# An antibody interface on a Haloarcula CARDB domain protein

The target is a CARDB domain-containing protein from Haloarcula, and the sequence used here may be just one domain of it. The site is a surface of β-strands with exposed aromatic and aliphatic side chains, bordered by polar and acidic loops.

Target sequence: MQLTNTGSTTQEFEFTVTVDRETVYEETHTVAADEDGATVELDDALPDRQGTITIATTIAGTDISEETTFDDDNCYDVIVEYTGDNVVHWQSGSSDCDAFQ

Starting antibody Fv, with heavy and light variable domains: VH: QVQLVESGGGVVQPGRSLRLSCAASGFTLRYYRMHWVRQAPGKGLEWVALIFLGSGIKYYSDSVKGRFTISRDNSKNTLYLQLKSLRPDDTAVYYCVGERFGSSRQLLEHWGQGTLVTVSS VL: DIQMTQSPSSLSASIGDRVTITCRASRHINNNLNWYQHKPGRAPKLLIYEASKLYAGVPSRFSGSGSGTDFTFTISSLQPEDFATYYCQQSFSWISAFGGGTKVDIK

Backbone model:
Amino acid sequence: MQLTNTGSTTQEFEFTVTVDRETVYEETHTVAADEDGATVELDDALPDRQGTITIATTIAGTDISEETTFDDDNCYDVIVEYTGDNVVHWQSGSSDCDAFQ
Amino acid sequence: QVQLVESGGGVVQPGRSLRLSCAASGFTLRYYRMHWVRQAPGKGLEWVALIFLGSGIKYYSDSVKGRFTISRDNSKNTLYLQLKSLRPDDTAVYYCVGERFGSSRQLLEHWGQGTLVTVSS
Amino acid sequence: DIQMTQSPSSLSASIGDRVTITCRASRHINNNLNWYQHKPGRAPKLLIYEASKLYAGVPSRFSGSGSGTDFTFTISSLQPEDFATYYCQQSFSWISAFGGGTKVDIK
């Protein structure tokens, strides 16, 4: 799973992962802008347990946020992208649940 | 008006390489996820490749992985597909495709007219 | 990878007929399925997204239904401009796939 910044300025991504209403990851990450692949890898953020998973991202100092809930038996990979105007959670269904590392 | 114009198709021998280009107008390419889709003669549509916005993250179908490379040059507002180690079953019309801006869905909304690649001895 | 099985591969129909096309995914994809129309010499056109949502400007005679693995596309009353090949596409994985297509011909 990755955080990426396509905007023009460095941003702080306030990122959380919740499983069945229990927060299992909560960190703020600084993501630089205007670099090829301005991206932060989050190897430890993805849960390896079943349940209702909620991912929430807020751009610090702004009202820009996004929240996505996975409430099924499928496994997902996620890219969190700040576009300069909003945050998008790009999601892909995966047959390999171990890829949630 | 969004327009996508493919070029660089032609007739080539097996084992050779070719580079396809897609010139975009009416939008700034760097803000869109972009795809290549192909159609072999008498066959259906086949998804080929995807490239992400600023991160440049790339995905390929198994049929082309390791042989094809999707890329973009944002300063020229142009998408590329480098075709290496071409086989006769790579013969197809190749379409440049743009997704809807700001959508998390894979809505293949904007299509070019296609460019023909023929691989024959 | 997710395989899409589309049927029938072809059909013949008359103007005014109800046409039904099916698509099956090799795994559960929720509603992540789109439908396209493709005519020779033209670019494909998006008709339906999220299994059942009509894309802007698409006539209401086109519809889609289904969720999970089994999906249906319907033309309620076939018109002369509807003779084309139709494709489903799964949008569940970034590694996407189309069904094999259904050619709709004049009977």

All structures here are modeled, so every effect on binding is a prediction rather than a measurement. Antibody residues carry the prefix H: or L: for the heavy or light chain, and target residues have none. Numbering is sequential along each chain, not by an antibody scheme.

At the start, L:Trp94 lies across the strands, while H:Arg33, H:Phe52 and H:Ser104 gather around the target's Trp90. L:Arg27, L:Asn30 and L:Phe92 meet the region around Asn74 and Tyr76. Each design is made from, and compared with, the best one so far, called the parent sequence.

## CDR-H2 and CDR-L3 on the strands

What does H:Y59L do in CDR-H2, where the tyrosine has no lasting contact with the target? Predicted binding is essentially unchanged, and the parent sequence stays. Leucine makes no steady contact either, although H:Leu53 now rests against Thr83. The position seems to contribute little directly.

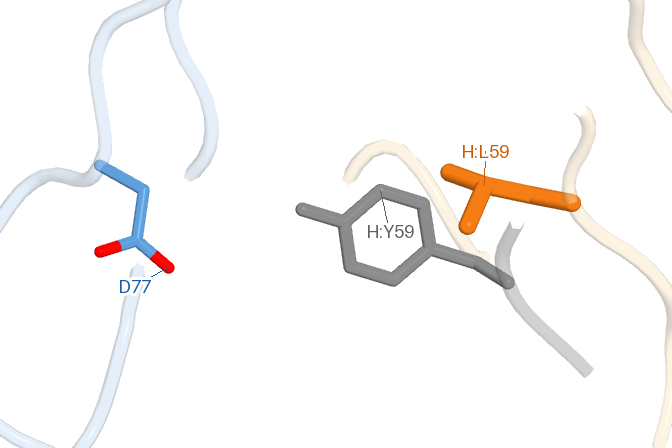
H:Y59L is shown near Asp77, with the old side chain gray, the new one orange and the target blue. Only one of the repeated predictions is pictured each time, with dashes for its possible hydrogen bonds; the text goes by what most predictions agree on, which may be fewer bonds.

What happens when H:S55K is paired with L:F92L? H:Ser55 only grazes Thr4, Gly37 and Thr39, while L:Phe92 lies against Asn74, Tyr76 and Gly93 and shares a backbone hydrogen bond with Gly93. The calculation disfavors the pair, which is dropped.

The lysine meets Asp36, and the leucine keeps Tyr76 and Gly93 but loses Asn74. Nearby hydrogen bonds rearrange: L:Arg27 trades Asn74 and Ser94 for Ser95, the L:His28 backbone gains Asn74, and L:Asn30 loses Tyr76. Removing the ring may unsettle this patch, but either substitution could be responsible.

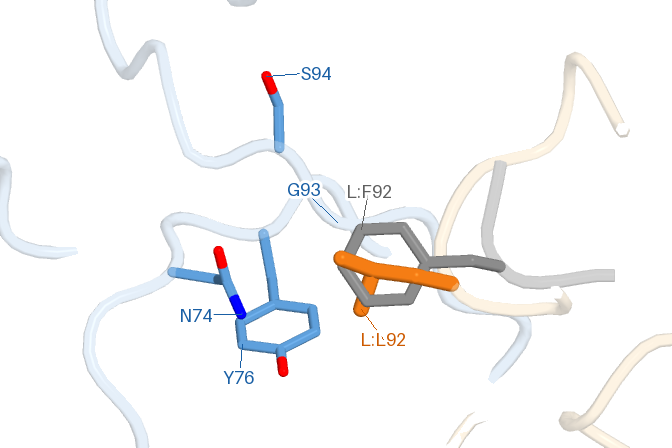
L:F92L is shown with Asn74, Tyr76, Gly93 and Ser94.

How do H:F52K, H:S55R and L:S93D fare together? H:Phe52 sits on Ile79 and Trp90, H:Ser55 has only its glancing contacts, and L:Ser93 brushes Ser92 and Gly93. The design is predicted to impair binding severely and is set aside. The antibody cannot be placed reliably, so no new contacts can be read. A charged lysine on a hydrophobic patch is one plausible cause.

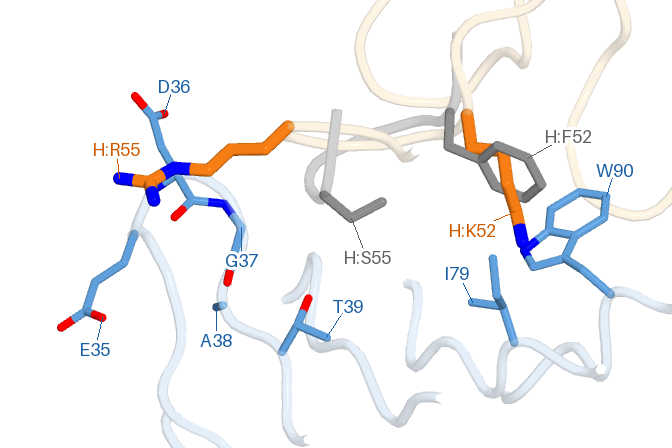
H:S55R and H:F52K are overlaid on the parent's pose, near Asp36, Gly37, Ile79 and Trp90.

What follows from H:G54Y, at a glycine whose backbone hydrogen-bonds to that of Gly37? It is disfavored by the calculation, and glycine stays. The tyrosine touches Thr6, Asp36 and Gly37, but the backbone bond is gone, as is the distant one from L:Arg27 to Ser94. A bulky ring probably changes how CDR-H2 sits against the target.

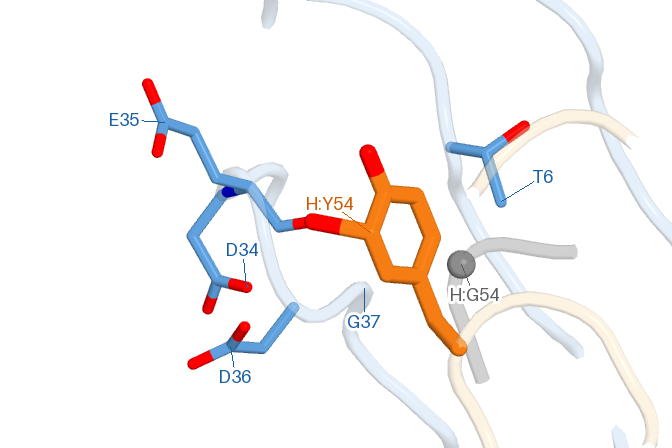
H:G54Y is shown with Thr6 and the loop from Asp34 to Gly37.

What is the effect of combining H:L53H, H:G102D and L:W94N? H:Leu53 leans on Glu81, and H:Gly102 skims Val88. L:Trp94 covers Asp77 to Ile79 and Trp90 to Ser92, with hydrogen bonds to Ser92 and the Gln91 backbone. The calculation finds little difference, so the parent sequence is retained.

The asparagine holds only Ser92, whereas the histidine hydrogen-bonds to Glu81 and reaches Trp90. Gains may offset losses here, so the result does not show that the tryptophan is dispensable.

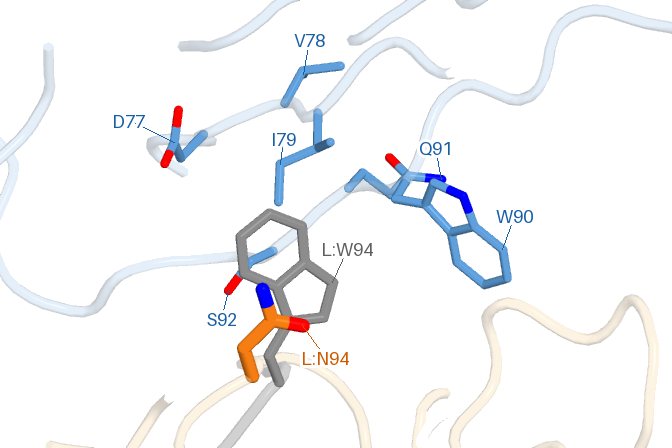
L:W94N is shown with Asp77 to Ile79 and Trp90 to Ser92.

Where do H:S55I, H:Y59D and L:S93R lead? Both serines touch the target only lightly, and H:Tyr59 has no steady partner. The calculation strongly disfavors this design, and it is discarded. With no dependable model of the complex, contacts cannot explain why. Both designs that change H:Ser55 and L:Ser93 together fare very poorly, which hints that one or both positions need a small residue.

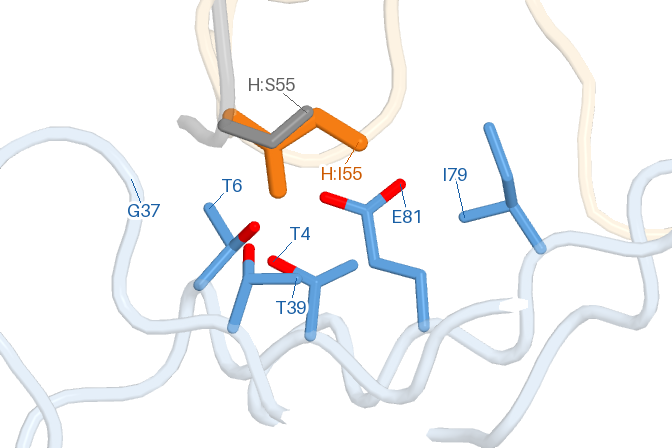
H:S55I is overlaid on the parent's pose, near Thr4, Gly37, Thr39 and Ile79.

## CDR-H3 and the rim of the site

What comes of H:F101L with H:G102D in CDR-H3? The phenylalanine has no stable contact, and the glycine just reaches Val88. The pair is predicted to improve binding, and this design becomes the parent sequence. Neither new residue touches the target steadily, so direct contacts do not explain the gain. A change in the loop's shape or flexibility is possible.

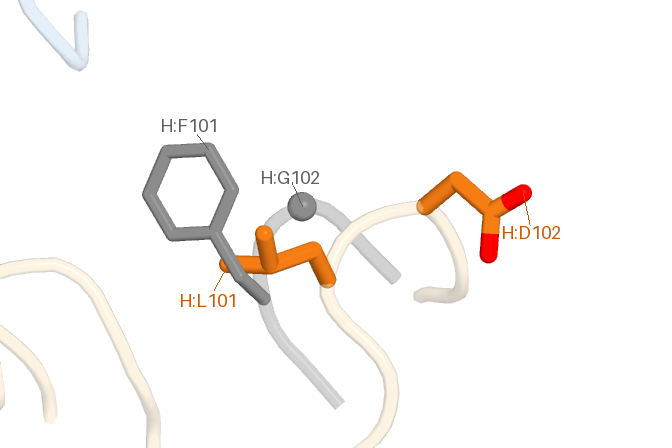
H:F101L and H:G102D are shown, with no target residue close enough to draw.

How does H:G54D compare, now that the glycine lies loosely beside Thr6, Asp36, Gly37 and Glu81? Computed binding is about the same, and the substitution is not kept. Aspartate contacts Thr6 but comes close to the like-charged Glu81. H:Arg30 gains a hydrogen bond to the Thr83 backbone, while H:Ser55 loses its backbone bond with Asp36. These changes may roughly cancel.

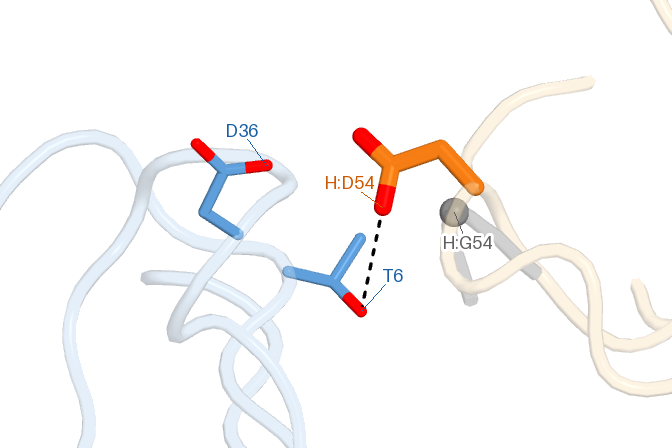
H:G54D is shown with Thr6 and Asp36.

What does L:H28N change in CDR-L1, where the histidine grazes Asn74? The calculation is indifferent, and histidine remains. Asparagine is just as marginal a contact, which probably explains the result. Elsewhere, L:Asn30 gains a hydrogen bond to Asn74, and H:Arg30 loses one to the Thr6 backbone.

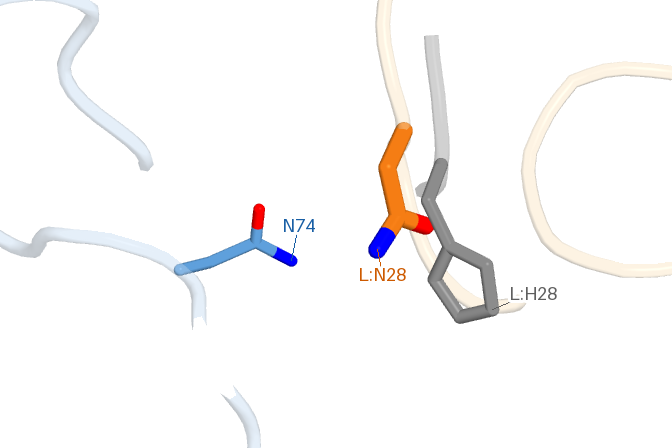
L:H28N is shown beside Asn74.

## The acidic loop and neighboring strands

What happens with H:G56R, at a CDR-H2 glycine that has no steady contact? It is favored by the calculation and carried forward. Arginine forms a salt bridge with Asp34, lies along Asp36 with a hydrogen bond between their backbones, and bonds to the Gly37 backbone. H:Ser55 also gains a hydrogen bond to Asp36. A long, positive side chain appears well suited to this loop, which offers both carboxylates and backbone carbonyls.

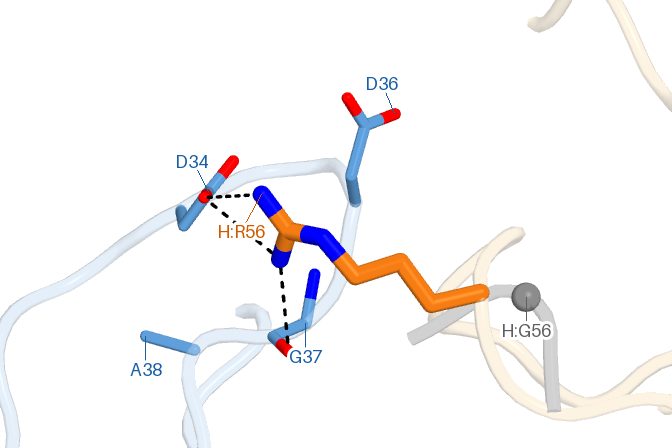
H:G56R is shown with Asp34, Asp36, Gly37 and Ala38.

How do H:I57N, H:S104N and L:Y55H fare as a group? H:Ile57 rests on Ile79, H:Ser104 now only skims Val88 to Gln91, and L:Tyr55 in CDR-L2 has no regular partner. Together they are predicted to improve binding, and all enter the parent sequence.

H:Asn57 keeps Ile79 and adds a hydrogen bond to Gln2. H:Asn104 lies against Trp90 and bonds to the His89 backbone, while L:His55 stays unengaged. H:Leu53 gains contact with Trp90 and H:Arg56 with Gly37, though hydrogen bonds from H:Ser55 to Asp36 and from H:Asp102 to Asn86 are lost. The amides plausibly help by satisfying polar groups beside the hydrophobic patch, but no substitution is tested alone.

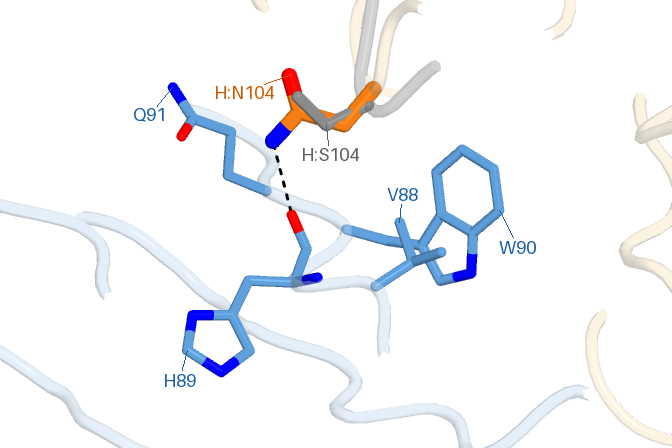
H:S104N is shown with Val88, His89, Trp90 and Gln91.

## Around Tyr76 and Trp90

What do H:L101F and L:N32Y do, given that neither old residue has a lasting contact? Predicted binding holds level, and neither is adopted. The tyrosine settles against Tyr76, while the restored phenylalanine finds no steady partner. An added aromatic contact here seems to offer little.

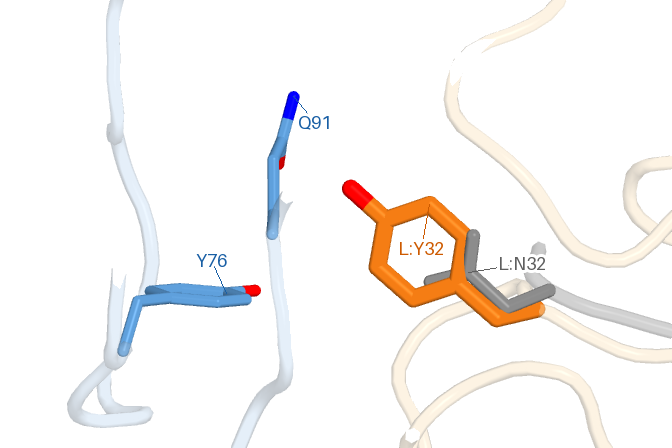
L:N32Y is shown with Tyr76 and Gln91.

What results from H:G54Y with H:N104V? The glycine brushes Thr6, Glu35 to Gly37 and Glu81, and the asparagine engages Trp90 and the His89 backbone. The design is predicted to impair binding and goes no further.

Valine keeps Trp90, but its side chain cannot hydrogen-bond. Tyrosine spreads over Thr4, Thr6, Asp36, Gly37 and Glu81, while H:Leu53 loses Glu81 and Thr83 and H:Ser55 loses its backbone bond with Asp36. The ring probably displaces its neighbors, in keeping with the result for H:G54Y alone, and valine may add to the cost.

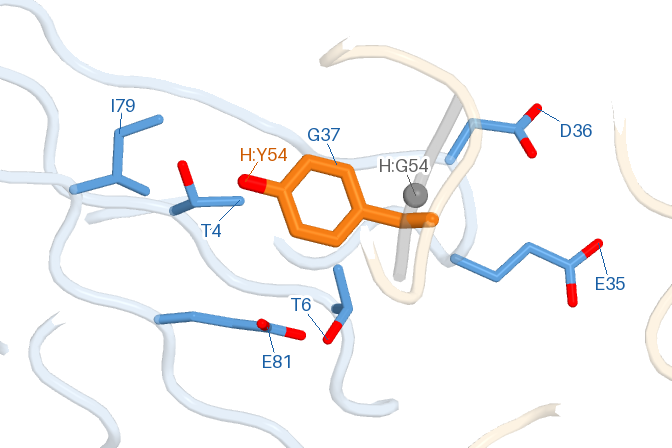
H:G54Y is shown with Thr4, Thr6, Asp36, Gly37 and Glu81.

What about H:L101F alone, where leucine has no steady contact? The calculation shows no clear preference, so leucine stays. Phenylalanine is equally unengaged. Since this reversal costs little, the earlier gain in CDR-H3 more likely comes from H:G102D, although the surrounding sequence now differs.

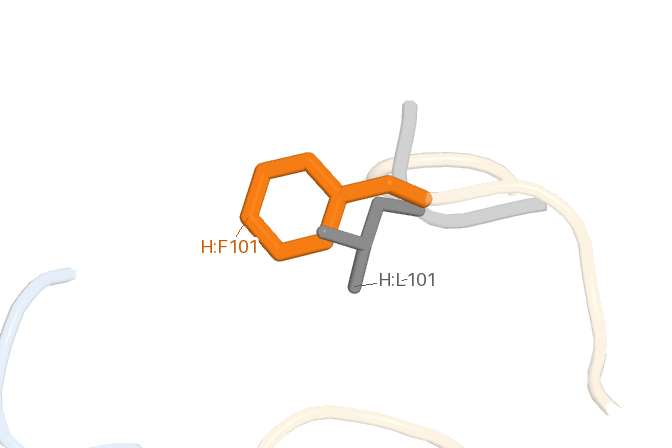
H:L101F is shown, with no target residue near enough to draw.

What if H:R100Y joins H:L101F and L:N32Y, all at positions without stable contacts? Modeled binding is much the same, and the parent sequence stands. Neither CDR-H3 ring engages the target. L:Tyr32 meets Tyr76 and hydrogen-bonds to Gln91, and L:His28 bonds to Asn74, but L:Asn30 loses its bond to Tyr76. The light chain may simply be exchanging interactions of similar value.

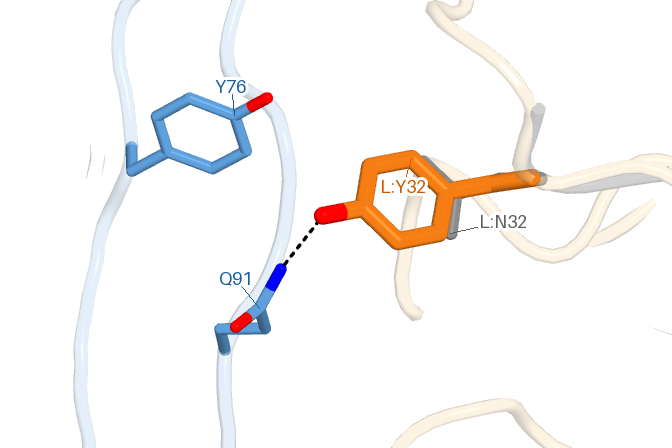
L:N32Y is shown beside Tyr76 and Gln91.

## Along CDR-H2

How does the design with H:S55N, H:N57L and H:R105Y compare? H:Ser55 lies against Asp36 and shares a backbone bond with it, H:Asn57 engages Gln2 and Ile79, and H:Arg105 grazes Gln91. It is neither favored nor disfavored by the calculation and is not carried forward.

H:Asn55 still touches and hydrogen-bonds to Asp36, H:Leu57 keeps Ile79 without the Gln2 bond, and H:Tyr105 has no steady contact. Packing of H:Leu53 against Trp90 and of H:Arg56 against Asp36 also lapses. The Gln2 bond therefore seems replaceable, at least in this combination.

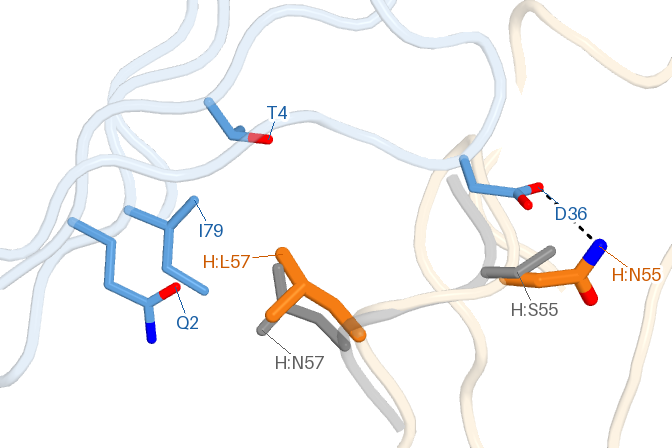
H:N57L and H:S55N are shown with Gln2, Thr4, Asp36 and Ile79.

What does H:L53Y do where leucine nestles among Glu81, Thr83 and Trp90? It is predicted to impair binding, so leucine is retained. Tyrosine touches the same residues, but H:Arg30 loses its hydrogen bond to the Thr83 backbone. The ring may be too large for this space, whereas the smaller histidine appears tolerated in an earlier combination.

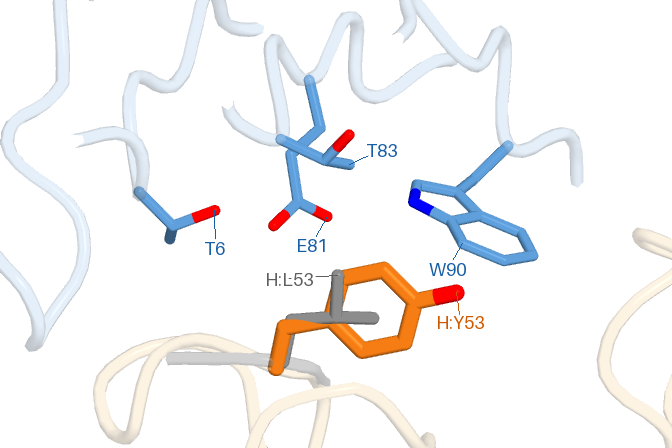
H:L53Y is shown with Thr6, Glu81, Thr83 and Trp90.

What follows from H:R56G, H:N57Y and H:N104S? The arginine contacts Asp34, Asp36 and Gly37, H:Asn57 meets Gln2 and Ile79, and H:Asn104 meets His89 and Trp90. The design is strongly disfavored by the calculation and is dropped.

Glycine only brushes Asp36, and H:Ser55 loses its backbone bond there. Tyrosine touches Gln2 and Ile79, and serine touches Trp90, but neither keeps the hydrogen bond of the asparagine it replaces. Given the result for H:G56R alone, releasing the acidic loop probably accounts for part of the loss.

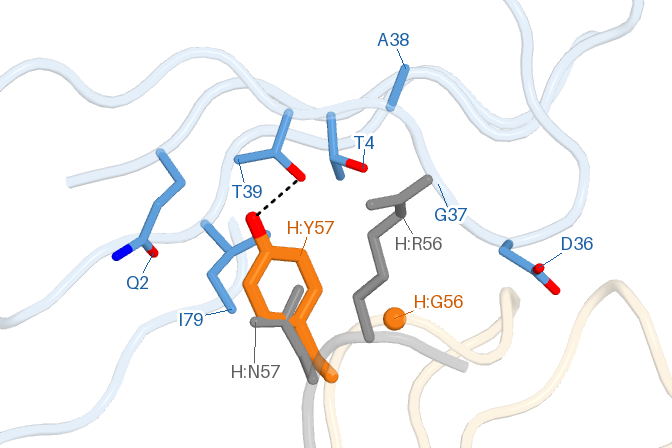
H:N57Y and H:R56G are shown with Gln2, Asp36, Gly37 and Ile79.

## The whole interface

The best design carries H:G56R, H:I57N, H:F101L, H:G102D, H:S104N and L:Y55H. It is predicted to bind far better than the starting antibody, and its interface is modeled with confidence.

Final sequence: VH: QVQLVESGGGVVQPGRSLRLSCAASGFTLRYYRMHWVRQAPGKGLEWVALIFLGSRNKYYSDSVKGRFTISRDNSKNTLYLQLKSLRPDDTAVYYCVGERLDSNRQLLEHWGQGTLVTVSS VL: DIQMTQSPSSLSASIGDRVTITCRASRHINNNLNWYQHKPGRAPKLLIYEASKLHAGVPSRFSGSGSGTDFTFTISSLQPEDFATYYCQQSFSWISAFGGGTKVDIK

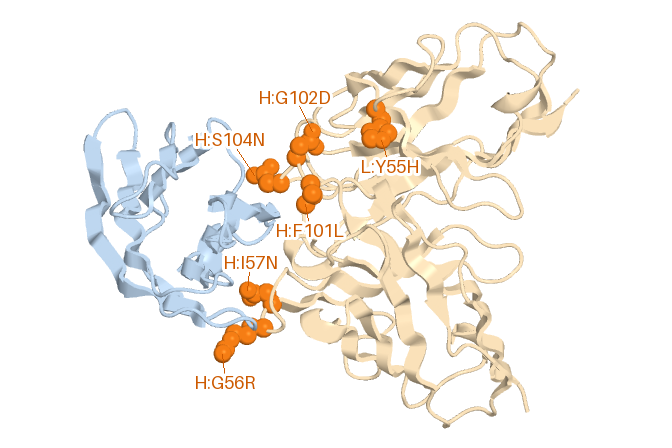
The final complex is shown with the target pale blue, the antibody pale orange and the side chains that differ from the start as orange spheres.

The predictions favor a hydrophobic center on Ile79 and Trp90, covered by the rings of H:Phe52 and L:Trp94, with a medium-sized H:Leu53 alongside. L:Phe92 and the hydrogen-bonding L:Asn30 hold the Tyr76 patch. The case for these aromatic residues rests mainly on their contacts, since none is changed alone.

Around that center, the calculation favors polar partners. The clearest is a long, positive H:Arg56 facing the loop from Asp34 to Gly37, supported by the H:Ser55 backbone. Compact amides suit H:Asn104 and H:Asn57, though the latter appears replaceable by leucine. H:Arg30 and H:Tyr31 add hydrogen bonds at the rim, and H:Asp102 seems helpful for reasons the contacts leave open.

The predictions argue against tyrosine in place of H:Leu53 or H:Gly54, and against stripping the polar contacts from H:Arg56, H:Asn57 and H:Asn104 together. More tentatively, they discourage a charge in place of H:Phe52 and enlarging both H:Ser55 and L:Ser93. Extra rings at the periphery bring no predicted gain.